Replacements in a VHH nanobody against a response regulator from Actinomycetes

The target is a two-component system response regulator from Actinomycetes, and the sequence shown may be only one of its domains.

Target sequence: MEAVSRRAAARATPPPTVVEIGDVRIDIQARQVHAGDELIPLTSKEFDVLAVLAVRHGAAVSRQQLMDEVWGDAYLAISRSLDVHVAQLRAKLRRPGLLTTIRNFGYRLGG

Starting nanobody, numbered sequentially along the chain: QVQLVESGGGLVQAGGSLRLSCAASGIISNLLYMAWYRQDPGKQRALVARIFINGYTIYDDSVKGRFTISRDNAKNTVHLQMNSLKPEDTAVYYCNARDLRTGENYWGQGTQVTVSS

Predicted structure:
């Protein structure tokens, strides 16, 4: 048992804890989002939806994946609950184009 | 090819604590997240906690403030520190992970947690 299995430095790029899209700044660790200079208050679930999208910003995330990751597989979360949360995010952030609906699939943050 | 092995379950009195551990092995790319689910007899599995590769955590409302999920990305391990346990926390707890590249979900065999009053 040797220390030959050290960290995989080549693929150890730290995942971002702050995601910036235009003037929107999402701080994952602080669970805070700013739109411009304004701190935008979100509910816990609203932030969860935003954070799940932010983990893969620029990539489309399916509705099923969002529901599974935020509410879990054993909850057949009503798809209306996800849509309500996305609508609230859009209303609160007021940045057209930040959250994109991908018809018949899901949502994308940025892009 | 990926195997998830849970440990740390057992019998504990109400108010007590347990620490669940799960190690992923096999041919693994990075894991987008690791998670703990629970399953009550006759019910579907329900999310307890999830931790993403960037450290973001999601908790079921019933465990917030009592349970803490953590992961070691280099070792592909996840832990669930379960404090202030209640009899209603009794369930089989399953480790779950999602492959970042393929989107494949992996599941462990489960570990029993029993909380006596």
């Amino acid at each position: 048992m040797e220390a030959v299995s050290r960290r995989a430095a080549a693929r150890a790029t730290p995942p971002p804890t702050v995601v910036e899209i235009g003037d929107v700044r999402i701080d994952i660790q602080a669970r805070q989002v700013h739109a411009g200079d304004e701190l935008i208050p979100l509910t816990s679930k609203e932030f969860d939806v935003l954070a799940v999208l932010a983990v893969r910003h620029g990539a489309a995330v399916s509705r099923q994946q969002l529901m599974d990751e935020v509410w879990g597989d054993a909850y057949l979360a009503i798809s209306r609950s996800l849509d309500v949360h996305v609508a609230q995010l859009r209303a609160k952030l007021r940045r057209p184009g930040l959250l994109t609906t991908i018809r018949n699939f899901g949502y994308r943050l940025g892009g | 090819q990926v195997q998830l092995v849970e440990s740390g379950g057992g019998l504990v009195q109400a108010g007590g604590s347990l620490r669940l551990s799960c190690a992923a092995s096999g041919i693994i790319s990075n894991l987008l997240y690791m998670a703990w689910y629970r399953q009550d007899p006759g019910k579907q599995r329900a999310l307890v906690a999830r931790i993403f590769i960037n450290g973001y955590t999601i908790y079921d409302d019933s465990v917030k403030g009592r349970f803490t999920i953590s992961r070691d990305n280099a070792k592909n391990t996840v832990h669930l520190q379960m404090n202030s346990l209640k009899p209603e926390d009794t369930a089989v707890y399953y480790c779950n992970a999602r492959d970042l590249r393929t989107g494949e979900n992996y599941w462990g065999q489960g570990t029993q947690v029993t909380v006596s009053s």

The structures described here, and the verdicts on whether a replacement strengthened, weakened or preserved binding, all come from computation, not from measurement.

Trial 1 made three replacements in CDR2 of the starting nanobody: F52M, Y56P and T57K. The variant ranked far worse, so the starting design stayed the running best. In that design, F52 lay against the target's V52, V55 and E69. Y56 touched the target's I28, R31, F47, D48 and A51 and hydrogen-bonded to R31 and D48, while the backbone of T57 hydrogen-bonded to R31. The model could not place the variant reliably, so its new contacts are unknown. One likely factor is that methionine lacks the aromatic ring of F52, but the three changes cannot be separated.

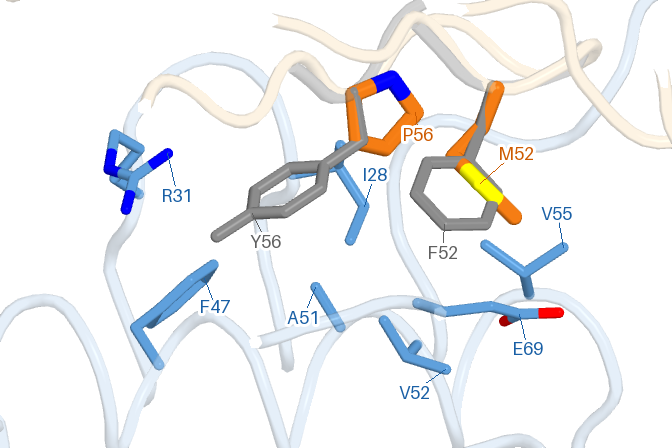
Replacements F52M and Y56P, old side chains gray and new ones orange, laid onto the earlier design's pose beside the target's I28, R31, F47, A51, V52, V55 and E69 in blue. These views use one predicted model apiece and draw its polar contacts as dashes; the text follows the consensus of the predictions, so the two can differ.

Trial 2 returned to the running best and combined Y33R in CDR1, F52L in CDR2 and R98Y in CDR3. It was a much poorer predicted binder and was not carried forward. Y33 had rested against the target's E69, F52 against V52, V55 and E69, and R98 had made only slight contact with Q65 and E69. No dependable placement emerged for the new side chains. An arginine at position 33 might have been expected to suit the acidic E69, so the contacts do not say which replacement did the harm.

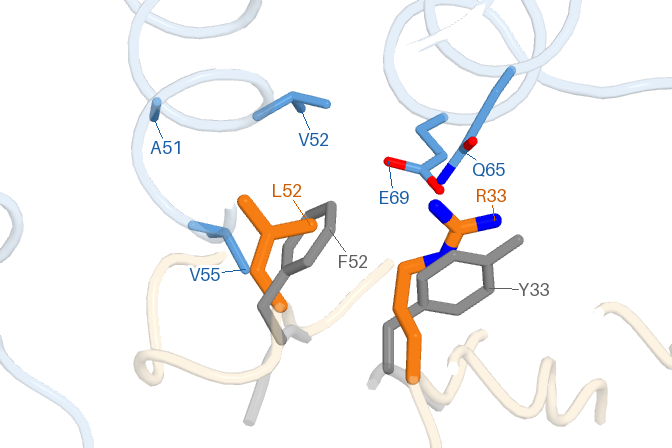
Replacements Y33R and F52L laid onto the earlier design's pose, with the target's A51, V52, V55, Q65 and E69.

Trial 3 changed a single CDR3 residue, R98Q. Even alone, this replacement was expected to reduce affinity greatly, and the starting design remained the running best. The contact being altered was a light one, R98 against the target's Q65 and E69, and the model gave no trustworthy position for Q98. Glutamine is polar but uncharged, so a plausible reason is the loss of a positive charge near the acidic E69.

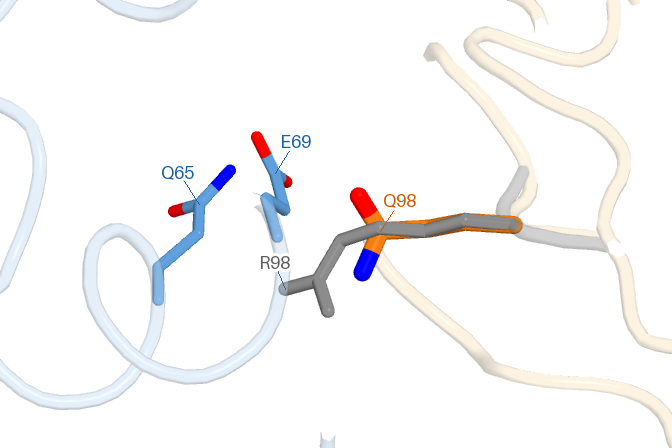
Replacement R98Q laid onto the earlier design's pose, with the target's Q65 and E69.

Trial 4 made three CDR2 replacements, R50L, I53R and Y59F. The variant underperformed in silico by a wide margin, and the running best did not change. The side chain of R50 had hydrogen-bonded to the backbone of the target's D68 and E69 and also lain against E69. I53 had only grazed P15, and Y59 had only grazed K45. The variant's own contacts could not be read. Leucine cannot supply the charge or the hydrogen bonds of R50, which may account for part of the loss, though the other two replacements may share in it.

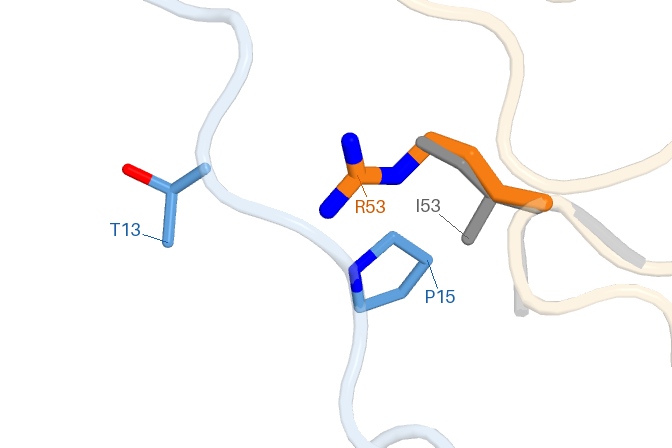
Replacement I53R laid onto the earlier design's pose, with the target's T13 and P15.

Trial 5 tested N54S in CDR2 by itself. It ranked far worse than the running best, which was kept. N54 had sat against the target's P15, and the model could not settle where S54 would go. Serine is also polar but smaller than asparagine, so it may fill less of the space beside that proline.

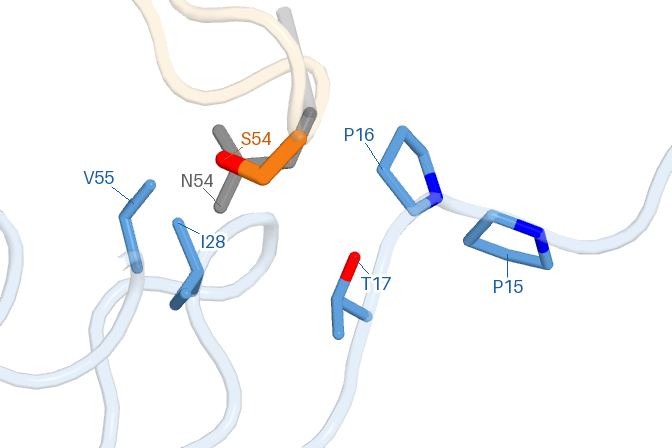
Replacement N54S, with the target's P15, P16, T17, I28 and V55.

Trial 6 brought together F52K, N54D and Y56L, all in CDR2. The combination was expected to reduce affinity severely, and it was set aside. It altered F52 beside the target's V52, V55 and E69, N54 beside P15, and Y56 with its contacts to I28, R31, F47, D48 and A51. No reliable arrangement was found for the new residues. A charged lysine is probably a poor match for the nonpolar V52 and V55. What Y56L does on its own cannot be judged from this trial.

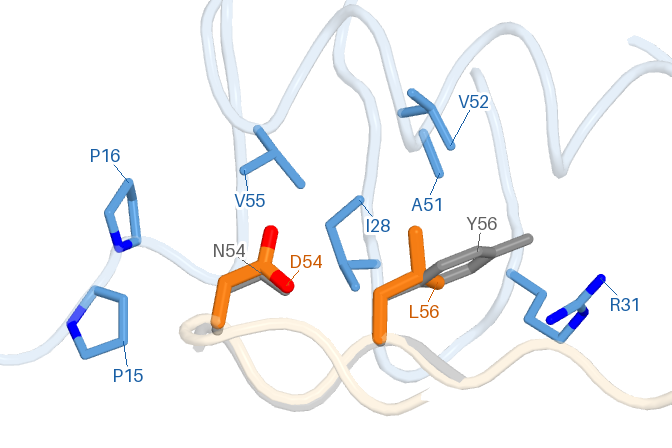
Replacements N54D and Y56L laid onto the earlier design's pose, with the target's P15, P16, I28, R31, A51, V52 and V55.

Trial 7 replaced one CDR2 residue, I58M. The result was a far poorer predicted binder, and the starting design was retained. Here the variant's contact could be read: M58 still lay against the target's D48, just as I58 had. Both side chains are nonpolar, and the listed contacts do not explain so large a drop.

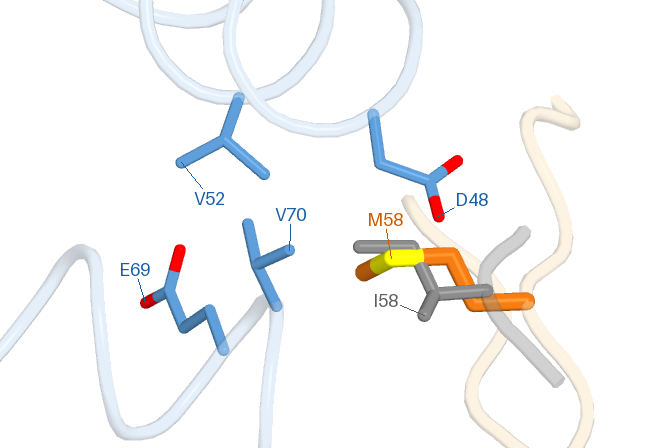
Replacement I58M, with the target's D48, V52, E69 and V70.

Trial 8 revisited CDR3 with R98L alone. It underperformed the running best heavily in silico and was dropped. R98 had only brushed the target's Q65 and E69, and L98 could not be positioned with any certainty. Leucine, like the glutamine tried earlier, carries no charge, which again suggests that a positive charge near E69 is useful.

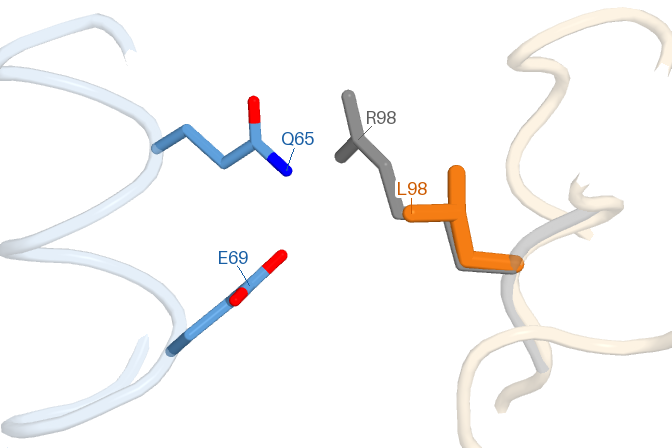
Replacement R98L laid onto the earlier design's pose, with the target's Q65 and E69.

Trial 9 combined N54D, Y56D and T57I in CDR2. The variant ranked far worse, leaving the running best in place. N54 had touched the target's P15, Y56 had hydrogen-bonded to R31 and D48 amid its wider contacts, and the backbone of T57 had hydrogen-bonded to R31. The new contacts were too uncertain to describe. An aspartate at position 56 would bring negative charge toward the target's own D48, a possible source of repulsion, but the trial does not isolate it.

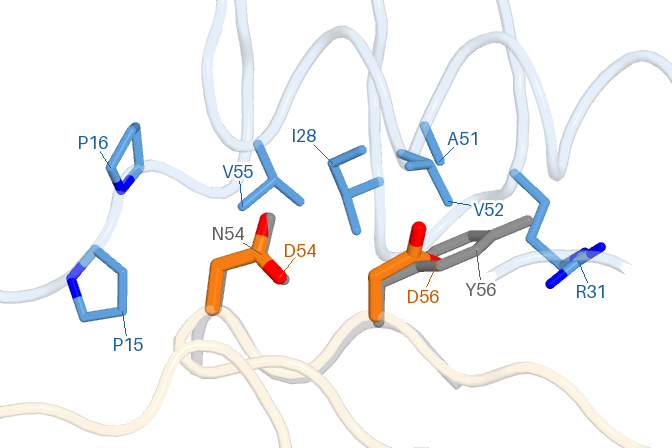
Replacements N54D and Y56D laid onto the earlier design's pose, with the target's P15, P16, I28, R31, A51, V52 and V55.

Trial 10 made the single CDR2 replacement F52N. A large loss of affinity was predicted, and the running best was unchanged. F52 had covered the target's V52 and V55 and touched E69, whereas N52 had no dependable placement. Asparagine is smaller, polar and not aromatic, so it is likely a weak partner for the two valines. With no other edit present, the loss can be assigned to position 52.

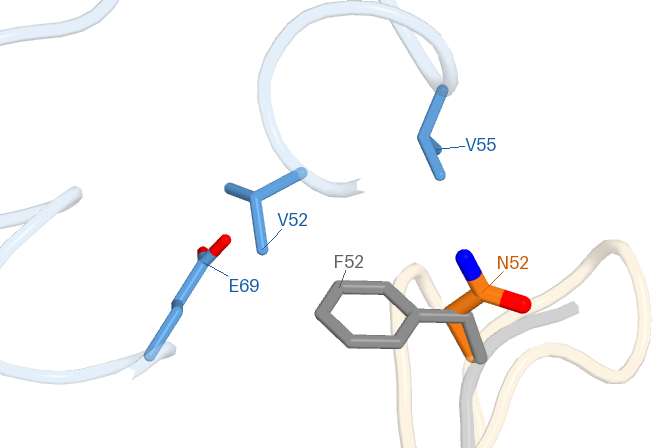
Replacement F52N laid onto the earlier design's pose, with the target's V52, V55 and E69.

Trial 11 combined Y33W in CDR1, Y59S in CDR2 and L100V in CDR3. The variant outperformed the starting design in silico and became the running best. W33 kept the contact with the target's E69 and added a hydrogen bond to it. Y59 had only skimmed K45, and S59 kept no lasting contact; position 100 had none before or after. The unchanged I58 also gained contact with V70. The larger aromatic side chain at 33 may have helped, but the three replacements came together, so none can be given the credit.

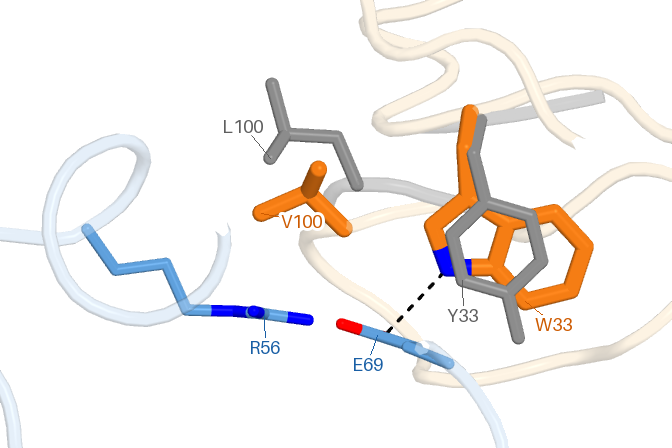
Replacements Y33W and L100V, with the target's R56 and E69.

Trial 12 started from this new running best and made N54T, Y56K and I58F in CDR2. It was a far poorer predicted binder and was not kept. N54 had been against the target's P15, and I58 against D48 and V70. Y56 had touched I28, R31, F47, D48 and A51, with hydrogen bonds to R31 and D48. The model offered no firm position for the replacements. Lysine at 56 would put a positive charge near the target's R31, which may be unfavorable, although any of the three could be responsible.

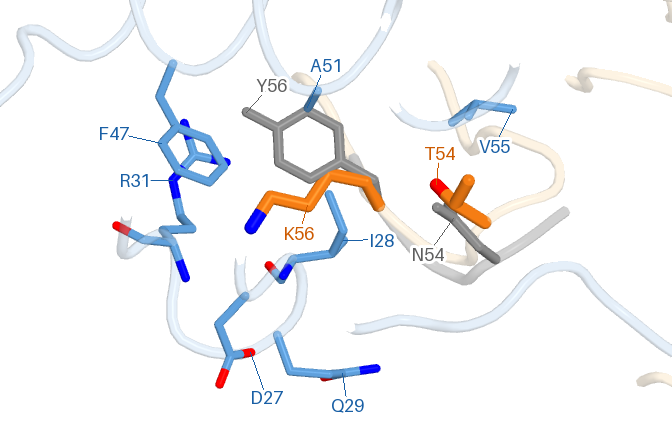
Replacements N54T and Y56K laid onto the earlier design's pose, with the target's D27, I28, Q29, R31, F47, A51 and V55.

Trial 13 made one CDR2 replacement, Y56L. It ranked better than the running best and took its place. The hydrogen bonds of Y56 to the target's R31 and D48 were gone, and L56 instead lay against I28, A51 and V52. Elsewhere, L32 gained contact with P15, and N54 gained a hydrogen bond to the backbone of P16. R98 was no longer near the similarly charged R56, though K64 now sat near the similarly charged K45. A likely reason for the gain is that leucine is nonpolar, like the three target residues it meets.

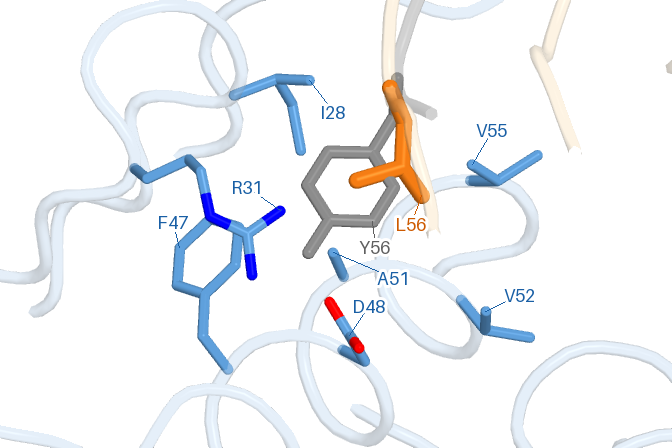
Replacement Y56L, with the target's I28, R31, F47, D48, A51, V52 and V55.

Trial 14 built on that design with W33L in CDR1 and R50A and G55Y in CDR2. The variant was expected to bind with greatly reduced affinity, and the running best stood. W33 had contacted and hydrogen-bonded to the target's E69. R50 had touched E69 and hydrogen-bonded to the backbone of D68 and E69, while G55 had made only faint contact with I28 and Q29. Where the new side chains would sit remained unclear. Losing the charge of R50 beside these acidic residues may have contributed, but the losses at 33 and 50 cannot be separated.

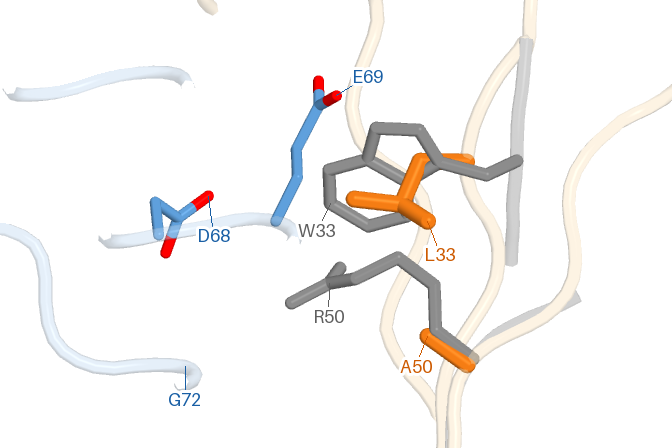
Replacements W33L and R50A laid onto the earlier design's pose, with the target's D68, E69 and G72.

Trial 15 tested I58L in CDR2 on its own. It ranked far worse than the running best, which was kept. I58 had lain against the target's D48 and V70, and L58 could not be placed reliably. Leucine and isoleucine are both nonpolar and equal in size, differing only in branching, so the contacts give no clear reason for the drop.

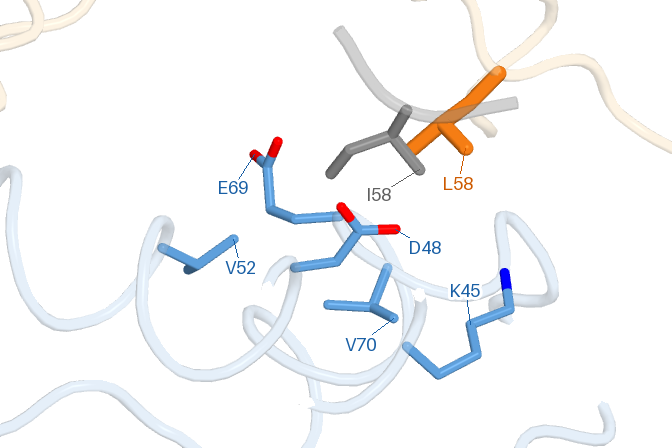
Replacement I58L, with the target's K45, D48, V52, E69 and V70.

Trial 16 combined L32Q in CDR1 with L56G and I58Y in CDR2. This variant underperformed the running best by a large margin in silico and was rejected. L32 had rested against the target's P15 and V55, L56 against I28, A51 and V52, and I58 against D48 and V70. No believable set of new contacts was obtained. Glycine has no side chain with which to cover the nonpolar patch at I28, A51 and V52, a probable contributor, though not an isolated one.

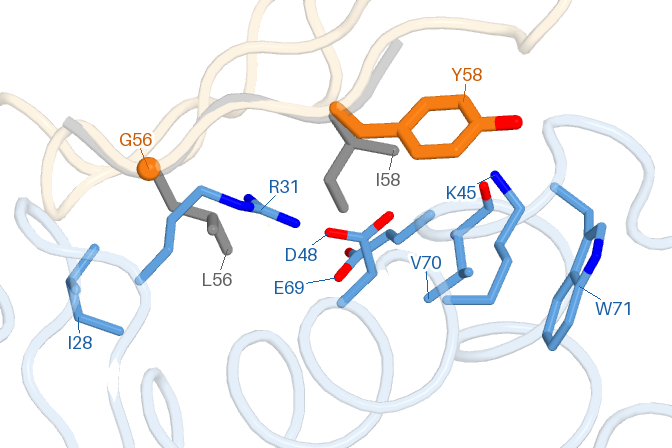
Replacements L56G and I58Y laid onto the earlier design's pose, with the target's I28, R31, K45, D48, E69, V70 and W71.

The best design overall is therefore the one from trial 13, which carries Y33W, Y56L, Y59S and L100V and ranked far better than the starting nanobody.

Final nanobody: QVQLVESGGGLVQAGGSLRLSCAASGIISNLLWMAWYRQDPGKQRALVARIFINGLTISDDSVKGRFTISRDNAKNTVHLQMNSLKPEDTAVYYCNARDVRTGENYWGQGTQVTVSS

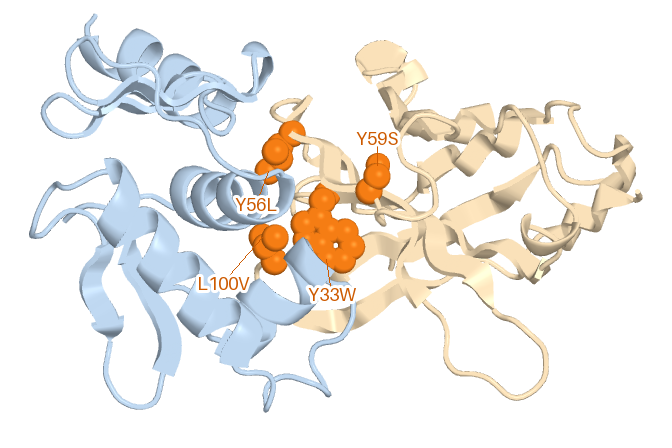
The whole final complex, target in pale blue and nanobody in pale orange, with the side chains that differ from the start shown as orange spheres.

For this target, the predictions favor a nanobody whose CDR2 carries most of the interface, with support from CDR1 and CDR3. Position 52 calls for phenylalanine against the target's V52 and V55: asparagine failed alone, and methionine, leucine and lysine failed in combinations. Position 56 favors a nonpolar leucine facing I28, A51 and V52. That replacement helped when made alone in the improved design, while proline, aspartate, lysine and glycine all appeared in losing combinations.

Isoleucine is favored at position 58, since methionine and leucine each failed alone, for reasons the contacts leave open. Asparagine is favored at 54, near P15 and P16, where serine failed alone.

Around the target's acidic D68 and E69, the predictions favor positive charge. R98, which forms a salt bridge with D68 in the final model, should be kept, because glutamine and leucine each failed there alone. R50 also looks worth keeping, although it was only ever replaced along with other residues. Tryptophan at 33 suits E69 in the model, but it arrived with two other replacements, so its own value is unproven. Leucine at 32, against P15 and V55, looks suitable on similarly incomplete evidence.

What the predictions advise against is a polar or charged residue at 52, loss of the positive charge at 98, and even a conservative swap at 58.